Substitutions in a minibinder against a bacterial DUF433 domain-containing protein

The target, a bacterial DUF433 domain-containing protein: MAPPIGVVHSDPDILGGTPVFVGTRVPVKSLFDYLEGGDTLDEFLTQFPSVKREQAVAGLELARDTVLARARHPSGAAGMVSASG

The starting binder, 94 residues long: SLLERLIARLAVEEKNPKVSPEIRRLIREARSHLEKVLAVLASPDRNSPAGRERFREYSQAAMKPAEKVIVDGPKDPELLFLVIHIDEVLAANQ

Backbone model:
């Protein structure tokens, strides 16, 4: 299918374009805030029933992969400064 | 109600010393408009065309700064819950 069936997307009509889980109005940020606050994944899913467990897990996996990629290829000012061109 | 809980939670965050002046201003703005929403809901003409228009207008005006607070402000899962669920109610009652 042409549009990727992603875990997250932005729609300007949903919370001003804040990234949400596809098919919901729940910000991806909510998952991380709950976990960082000491709540379990099951508690998050109970509080936001429109989010499916597989979406939440996929969001965690995407975040994990993004963090790992960033650690291997730092994108900050240090990486840009080291370039000779 | 969710609205009363949101107003109360925003009052807590307004007093949070770690909140920037910009976020504090957004909290005050959201609270101001939410109080107007509550006033419309308490009004005998809340179901008239004018009452429904004021409800929509004040709700949208409240939710814009509230959205910025949950995105850019301090981590507050209760505030996130309340903003998101009120947004869902507003979207469902179009």
């Amino acid at each position: 299918m042409a549009p990727p069936i992603g875990v997250v997307h932005s729609d300007p009509d949903i919370l001003g374009g804040t990234p949400v889980f596809v098919g919901t109005r729940v910000p991806v940020k909510s998952l991380f805030d709950y976990l960082e606050g000491g709540d379990t994944l099951d508690e998050f899913l109970t509080q936001f029933p429109s989010v499916k467990r597989e979406q939440a897990v996929a969001g965690l996996e995407l975040a994990r992969d993004t963090v790992l990629a960033r650690a291997r290829h730092p994108s900050g000012a240090a990486g840009m400064v080291s370039a000779s061109g | 109600s969710l609205l009363e809980r949101l107003i109360a939670r925003l009052a807590v965050e307004e007093k949070n010393p770690k909140v920037s002046p910009e976020i504090r201003r957004l909290i005050r703005e959201a609270r101001s408009h939410l109080e107007k929403v509550l006033a419309v809901l308490a009004s005998p003409d809340r179901n008239s065309p004018a009452g429904r228009e004021r409800f929509r207008e004040y709700s949208q005006a409240a939710m814009k700064p509230a959205e910025k607070v949950i995105v850019d402000g301090p981590k507050d899962p209760e505030l996130l819950f309340l903003v998101i669920h009120i947004d869902e109610v507003l979207a469902a009652n179009q």

The site combines target loop residues, including L15, T18, R25, V26, P27 and F48, with helical ones, including K29, S30, D33, Y34 and Q47. The binder faces it with helices 3 and 4 and the loop between them. All structures and changes in binding here are predictions, not measurements. Each step alters the parent, meaning the best binder so far, and is compared with it.

1. Problem: What follows from E29->Q in binder helix 2 and Q60->R in helix 3? Solution: The modelled interaction gets stronger, and both substitutions are kept. Neither position touches the target steadily before or after, so contacts do not explain the gain. Both changes make the binder more positive, which may suit the target's acidic residues.

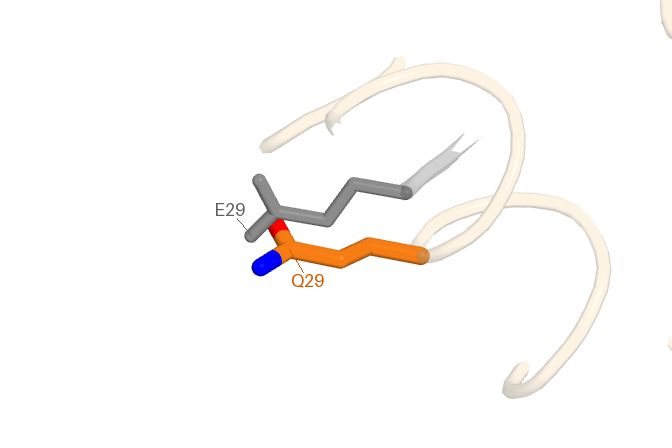
Binder substitution E29->Q, with the old side chain gray and the new one orange; target residues, blue in close-ups, are too distant to appear. Throughout, dashed lines are the polar contacts of just the one model drawn; the text goes by what most predictions agree on, which may be fewer bonds.

2. Problem: What do I70->L in helix 3 and K75->N in the loop do? Solution: The modelled interaction becomes much weaker, and the parent stays. Binder I70 has a backbone hydrogen bond to target K29, while binder K75 lies against target D33 and forms a salt bridge with target E36. The variant cannot be placed reliably. Asparagine lacks lysine's reach and charge, but leucine's different branching could also matter.

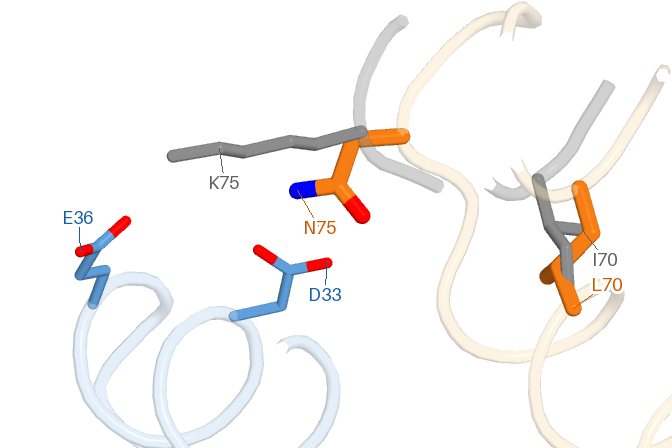
K75->N and I70->L, with target D33 and E36.

3. Problem: How does the binder fare with L80->Y and D87->E, both in helix 4? Solution: The pair greatly weakens the modelled interaction and is dropped. In the parent, L80 rests on target S30 and D87 pairs with the positive target R25. The new contacts are uncertain. Tyrosine may be too bulky, or the longer glutamate may put the same charge in a less useful place.

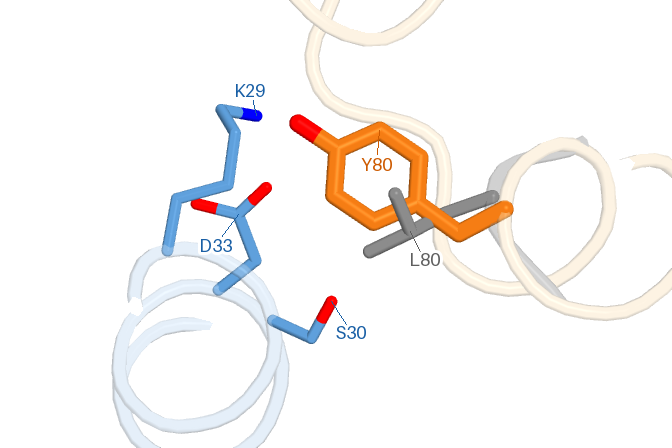
L80->Y laid onto the parent's pose, with target K29, S30 and D33.

4. Problem: What happens with F81->L and I84->W in helix 4? Solution: The modelled interaction gets far weaker, so neither is kept. Binder F81 contacts target Q47 and F48, and binder I84 sits on the nonpolar patch of target V26, P27 and F48. No dependable pose emerges for the variant. Tryptophan could crowd that patch, while leucine gives up an aromatic surface.

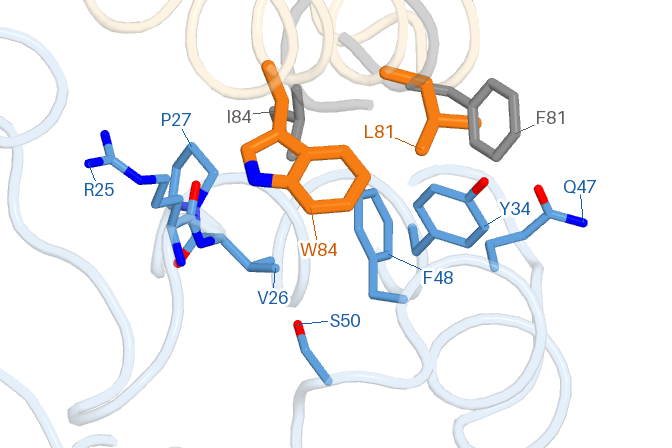
I84->W and F81->L, with target residues including V26, P27, Q47 and F48.

5. Problem: What is the effect of K75->R in the loop with I84->N in helix 4? Solution: A much weaker modelled interaction leaves the parent in place. The variant's position is unresolved. Arginine retains the charge that pairs with target E36, so the likelier cost is the polar asparagine facing target V26, P27 and F48.

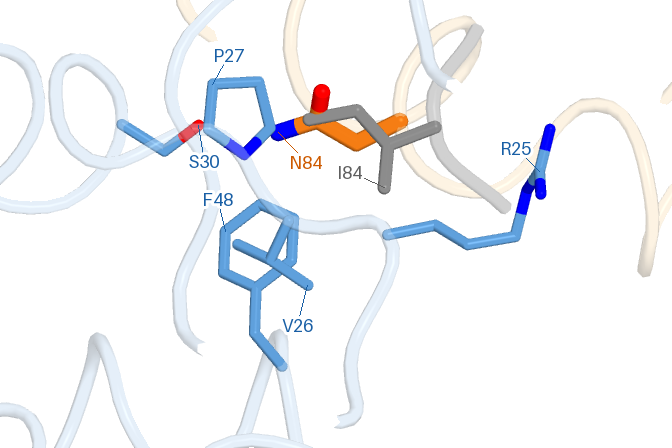
I84->N laid onto the parent's pose, near target V26, P27 and F48.

6. Problem: What comes of I84->A and H85->Q, neighbors in helix 4? Solution: The modelled interaction weakens sharply, and both are discarded. Binder H85 hydrogen-bonds to the backbone of target Q47 and joins binder I84 against target F48. Alanine would cover less of the patch and glutamine lacks histidine's ring, although no reliable structure confirms either loss.

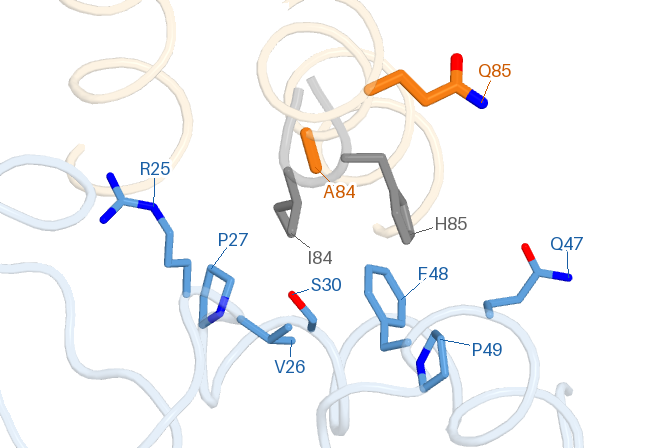
I84->A and H85->Q laid onto the parent's pose, near target P27, Q47 and F48.

7. Problem: How do E88->L and A91->D, late in helix 4, compare with the parent? Solution: They make the modelled interaction much weaker and are not retained. Both original residues lean on target R25, and their replacements cannot be located with confidence. An acid may suit that arginine better from binder position 88 than from 91, where a small side chain may fit best.

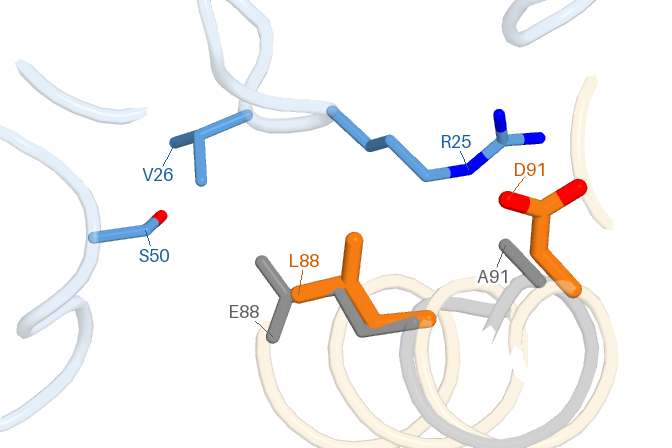
E88->L and A91->D laid onto the parent's pose, with target R25, V26 and S50.

8. Problem: What results from I84->L and D87->E in helix 4? Solution: The modelled interaction is far weaker, and the parent stands. Both substitutions preserve chemical class, yet the binder no longer settles into a credible pose. Shape may therefore matter at the target's nonpolar patch, or length in the salt bridge to target R25.

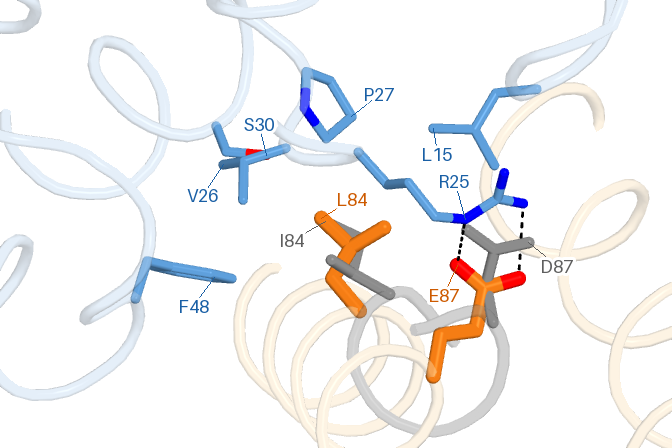
I84->L and D87->E, near target L15, R25, P27 and F48.

9. Problem: What do I84->S and E88->M in helix 4 change? Solution: They weaken the modelled interaction greatly and are set aside. The new arrangement is uncertain. Serine offers little nonpolar surface to target V26, P27 and F48, and methionine removes a negative charge beside target R25, so either could be responsible.

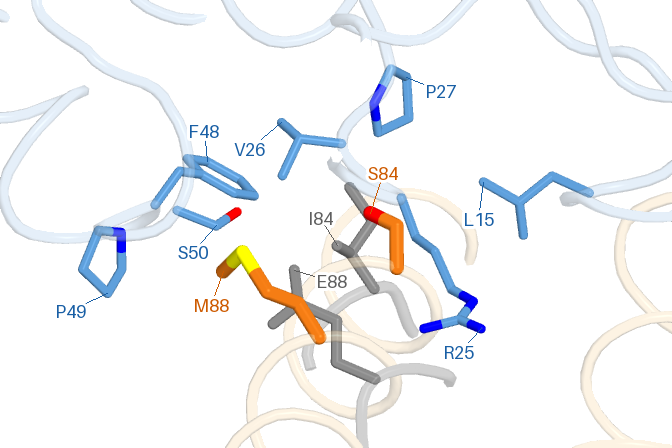
I84->S and E88->M, near target R25, V26, P27 and F48.

10. Problem: How does helix 4 respond to I84->L with H85->R? Solution: The modelled interaction gets much weaker, and the parent is unchanged. Both original side chains meet target F48, and the variant has no trustworthy placement. Leucine may fit that surface less well, while the long arginine may miss histidine's hydrogen bond to the backbone of target Q47.

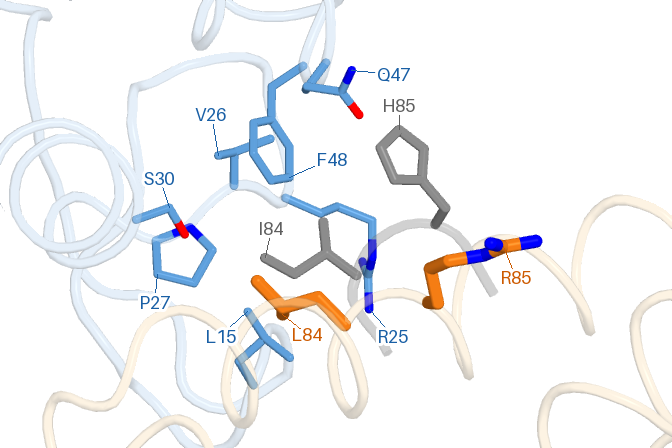
I84->L and H85->R laid onto the parent's pose, near target P27, Q47 and F48.

11. Problem: What follows from E53->A and E67->G in helix 3? Solution: The modelled interaction strengthens, making this the new parent. Binder position 53 has no lasting target contact in either form. Binder E67 lies against target L15, which glycine only grazes. Meanwhile binder M63 gains contact with target L15, and binder V71 with target K29. Methionine is plausibly a better neighbor for leucine than a charged glutamate, though losing two negative charges may also help.

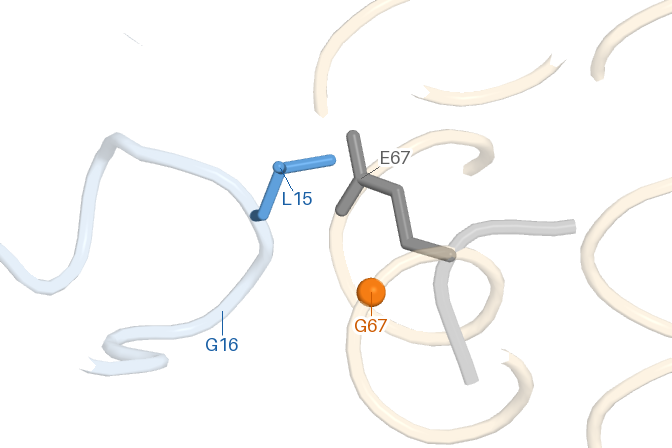
E67->G, with target L15 and G16.

12. Problem: What happens with V71->S in helix 3 and D87->S in helix 4? Solution: The modelled interaction becomes far weaker, and both are dropped. Binder V71 sits against target T18 and K29, which serine scarcely reaches. Binder S87 still touches target L15, but has hydrogen bonds to target R25 in place of the salt bridge. Lost packing, lost charge pairing or both probably account for the decline.

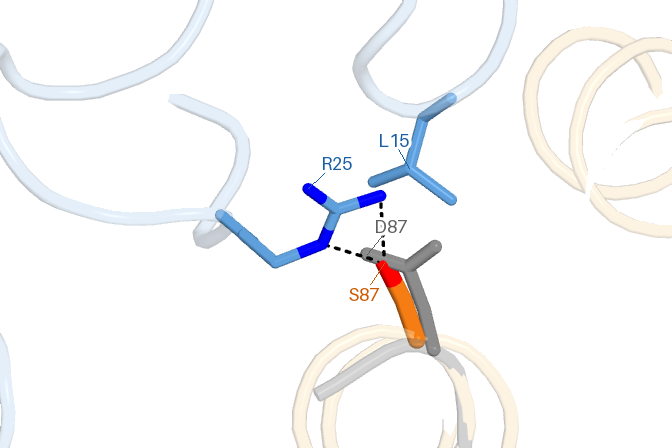
D87->S, with target L15 and R25.

13. Problem: What is the effect of I84->W and D87->K in helix 4? Solution: The parent stays, as the modelled interaction is much weaker. The variant's contacts cannot be read reliably. Lysine would replace attraction to target R25 with repulsion, and tryptophan may overfill the space beside target P27 and F48.

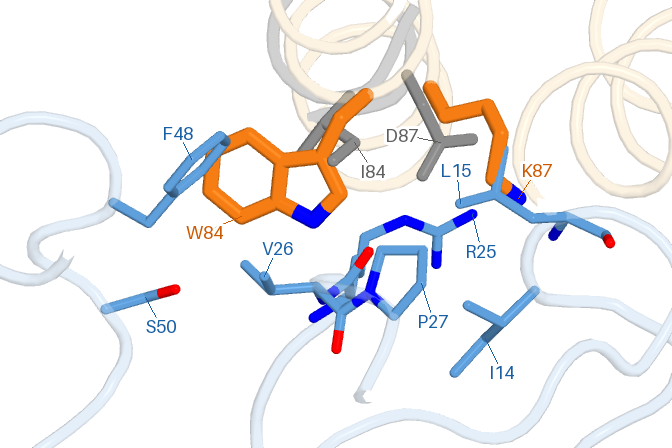
I84->W and D87->K laid onto the parent's pose, near target L15, R25, P27 and F48.

14. Problem: How does the binder fare with I84->L and D87->S in helix 4? Solution: The modelled interaction weakens greatly, and neither is carried forward. No convincing pose is found. Serine cannot form a salt bridge with target R25, and leucine may alter the fit on the nonpolar patch. Each also appears in an earlier losing pair, but never alone.

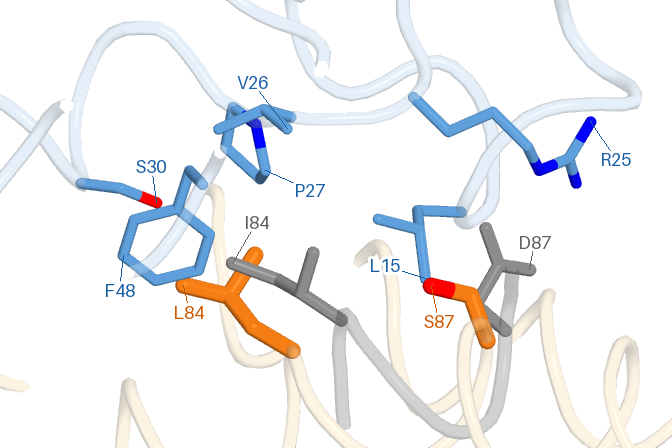
I84->L and D87->S laid onto the parent's pose, near target L15, R25, P27 and F48.

15. Problem: What comes of R60->E in helix 3 and F81->R in helix 4? Solution: A far weaker modelled interaction rules the pair out. Binder R81 hydrogen-bonds to target Y34 and still meets target Q47, but lacks phenylalanine's contact with target F48. Binder L80 also loses target Y34. The new bond may not repay the lost packing. Binder position 60 has no steady partner in either form, though its charge reversal could act at a distance.

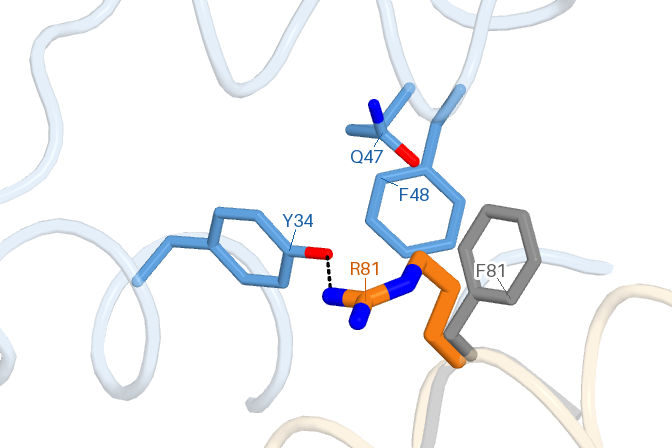
F81->R, with target Y34, Q47 and F48.

16. Problem: What do K75->M in the loop and F81->H in helix 4 do? Solution: The modelled interaction gets stronger, and both pass into the parent. Binder M75 gives up the salt bridge to target E36 but lies against target Y34 as well as D33. Binder H81 keeps the contacts with target Q47 and F48 and adds a hydrogen bond to that glutamine, suggesting that a polar ring suits this spot. Elsewhere, binder I70 gains target L15, binder V71 gains target P27, and the backbone hydrogen bond to target K29 moves from I70 to V71. Binder L80 leaves target S30 and Y34. Neither substitution can be credited alone.

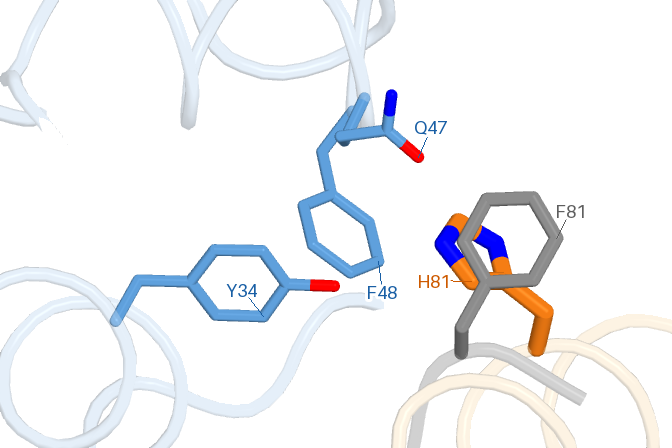
F81->H, with target Y34, Q47 and F48.

17. Problem: What results from M63->I and V71->E in helix 3? Solution: The modelled interaction gets weaker, and the parent is retained. Binder I63 touches target L15, as methionine does. Binder E71 preserves the backbone hydrogen bond to target K29, but rests on target T18 instead of P27 and K29. Losing valine's nonpolar packing seems the likelier cause.

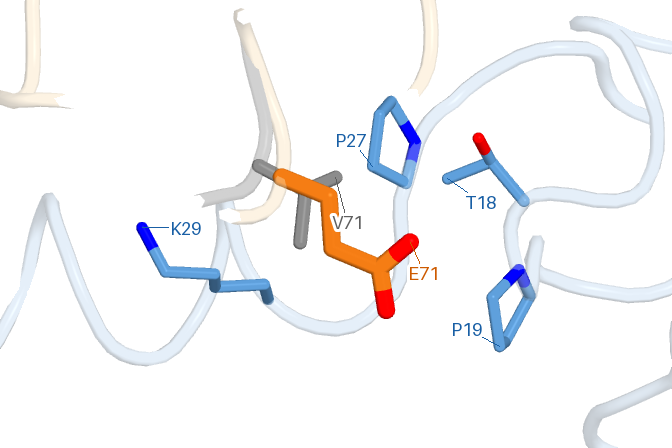
V71->E, with target T18, P19, P27 and K29.

18. Problem: What happens with M75->L in the loop and I84->F in helix 4? Solution: The modelled interaction is much weaker, and both are rejected. The binder shifts, and its L75 has no steady contact in place of methionine's with target D33 and Y34. Binder F84 meets target T18 instead of R25, P27 and F48. Binder V71 loses its backbone bond to target K29, and binder L80 leaves target P27 and F48. The larger ring may not fit where isoleucine does, though the loop change could contribute.

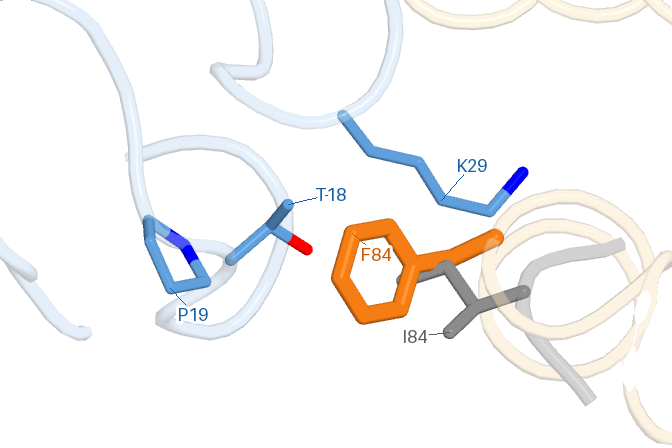
I84->F with the parent laid onto the new pose, beside target T18, P19 and K29.

The best design overall comes from step 16: SLLERLIARLAVEEKNPKVSPEIRRLIRQARSHLEKVLAVLASPDRNSPAGRARFREYSRAAMKPAGKVIVDGPMDPELLHLVIHIDEVLAANQ

It carries E29->Q, E53->A, Q60->R, E67->G, K75->M and F81->H. Its modelled interaction is far stronger than the starting binder's, and its interface is predicted with confidence.

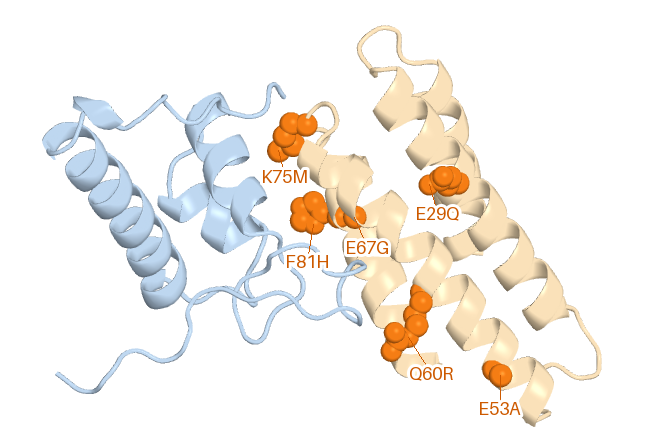
The whole final complex, with the target pale blue, the binder pale orange and the side chains that differ from the start as orange spheres.

In binder helix 4, the predictions favor isoleucine at 84 and leucine at 80 against target P27 and F48, with the acids D87 and E88 beside target R25. At binder position 81 they favor a ring that reaches target F48, with histidine adding a hydrogen bond to target Q47. In helix 3 and the loop they favor nonpolar side chains: M63 and I70 on target L15, V71 on target P27 and K29, and M75 on target D33 and Y34. The favored binder also has glycine at 67 and arginine at 60, which forms a salt bridge with target D13 in the final model.

The predictions argue against replacing binder I84, whether with larger, smaller or polar residues or even leucine. They also disfavor lengthening, neutralizing or reversing the acid at binder position 87, and making position 71 polar. Because every substitution is tested in a pair, these preferences remain inferences, best supported at 84 and 87, where losses recur with different partners.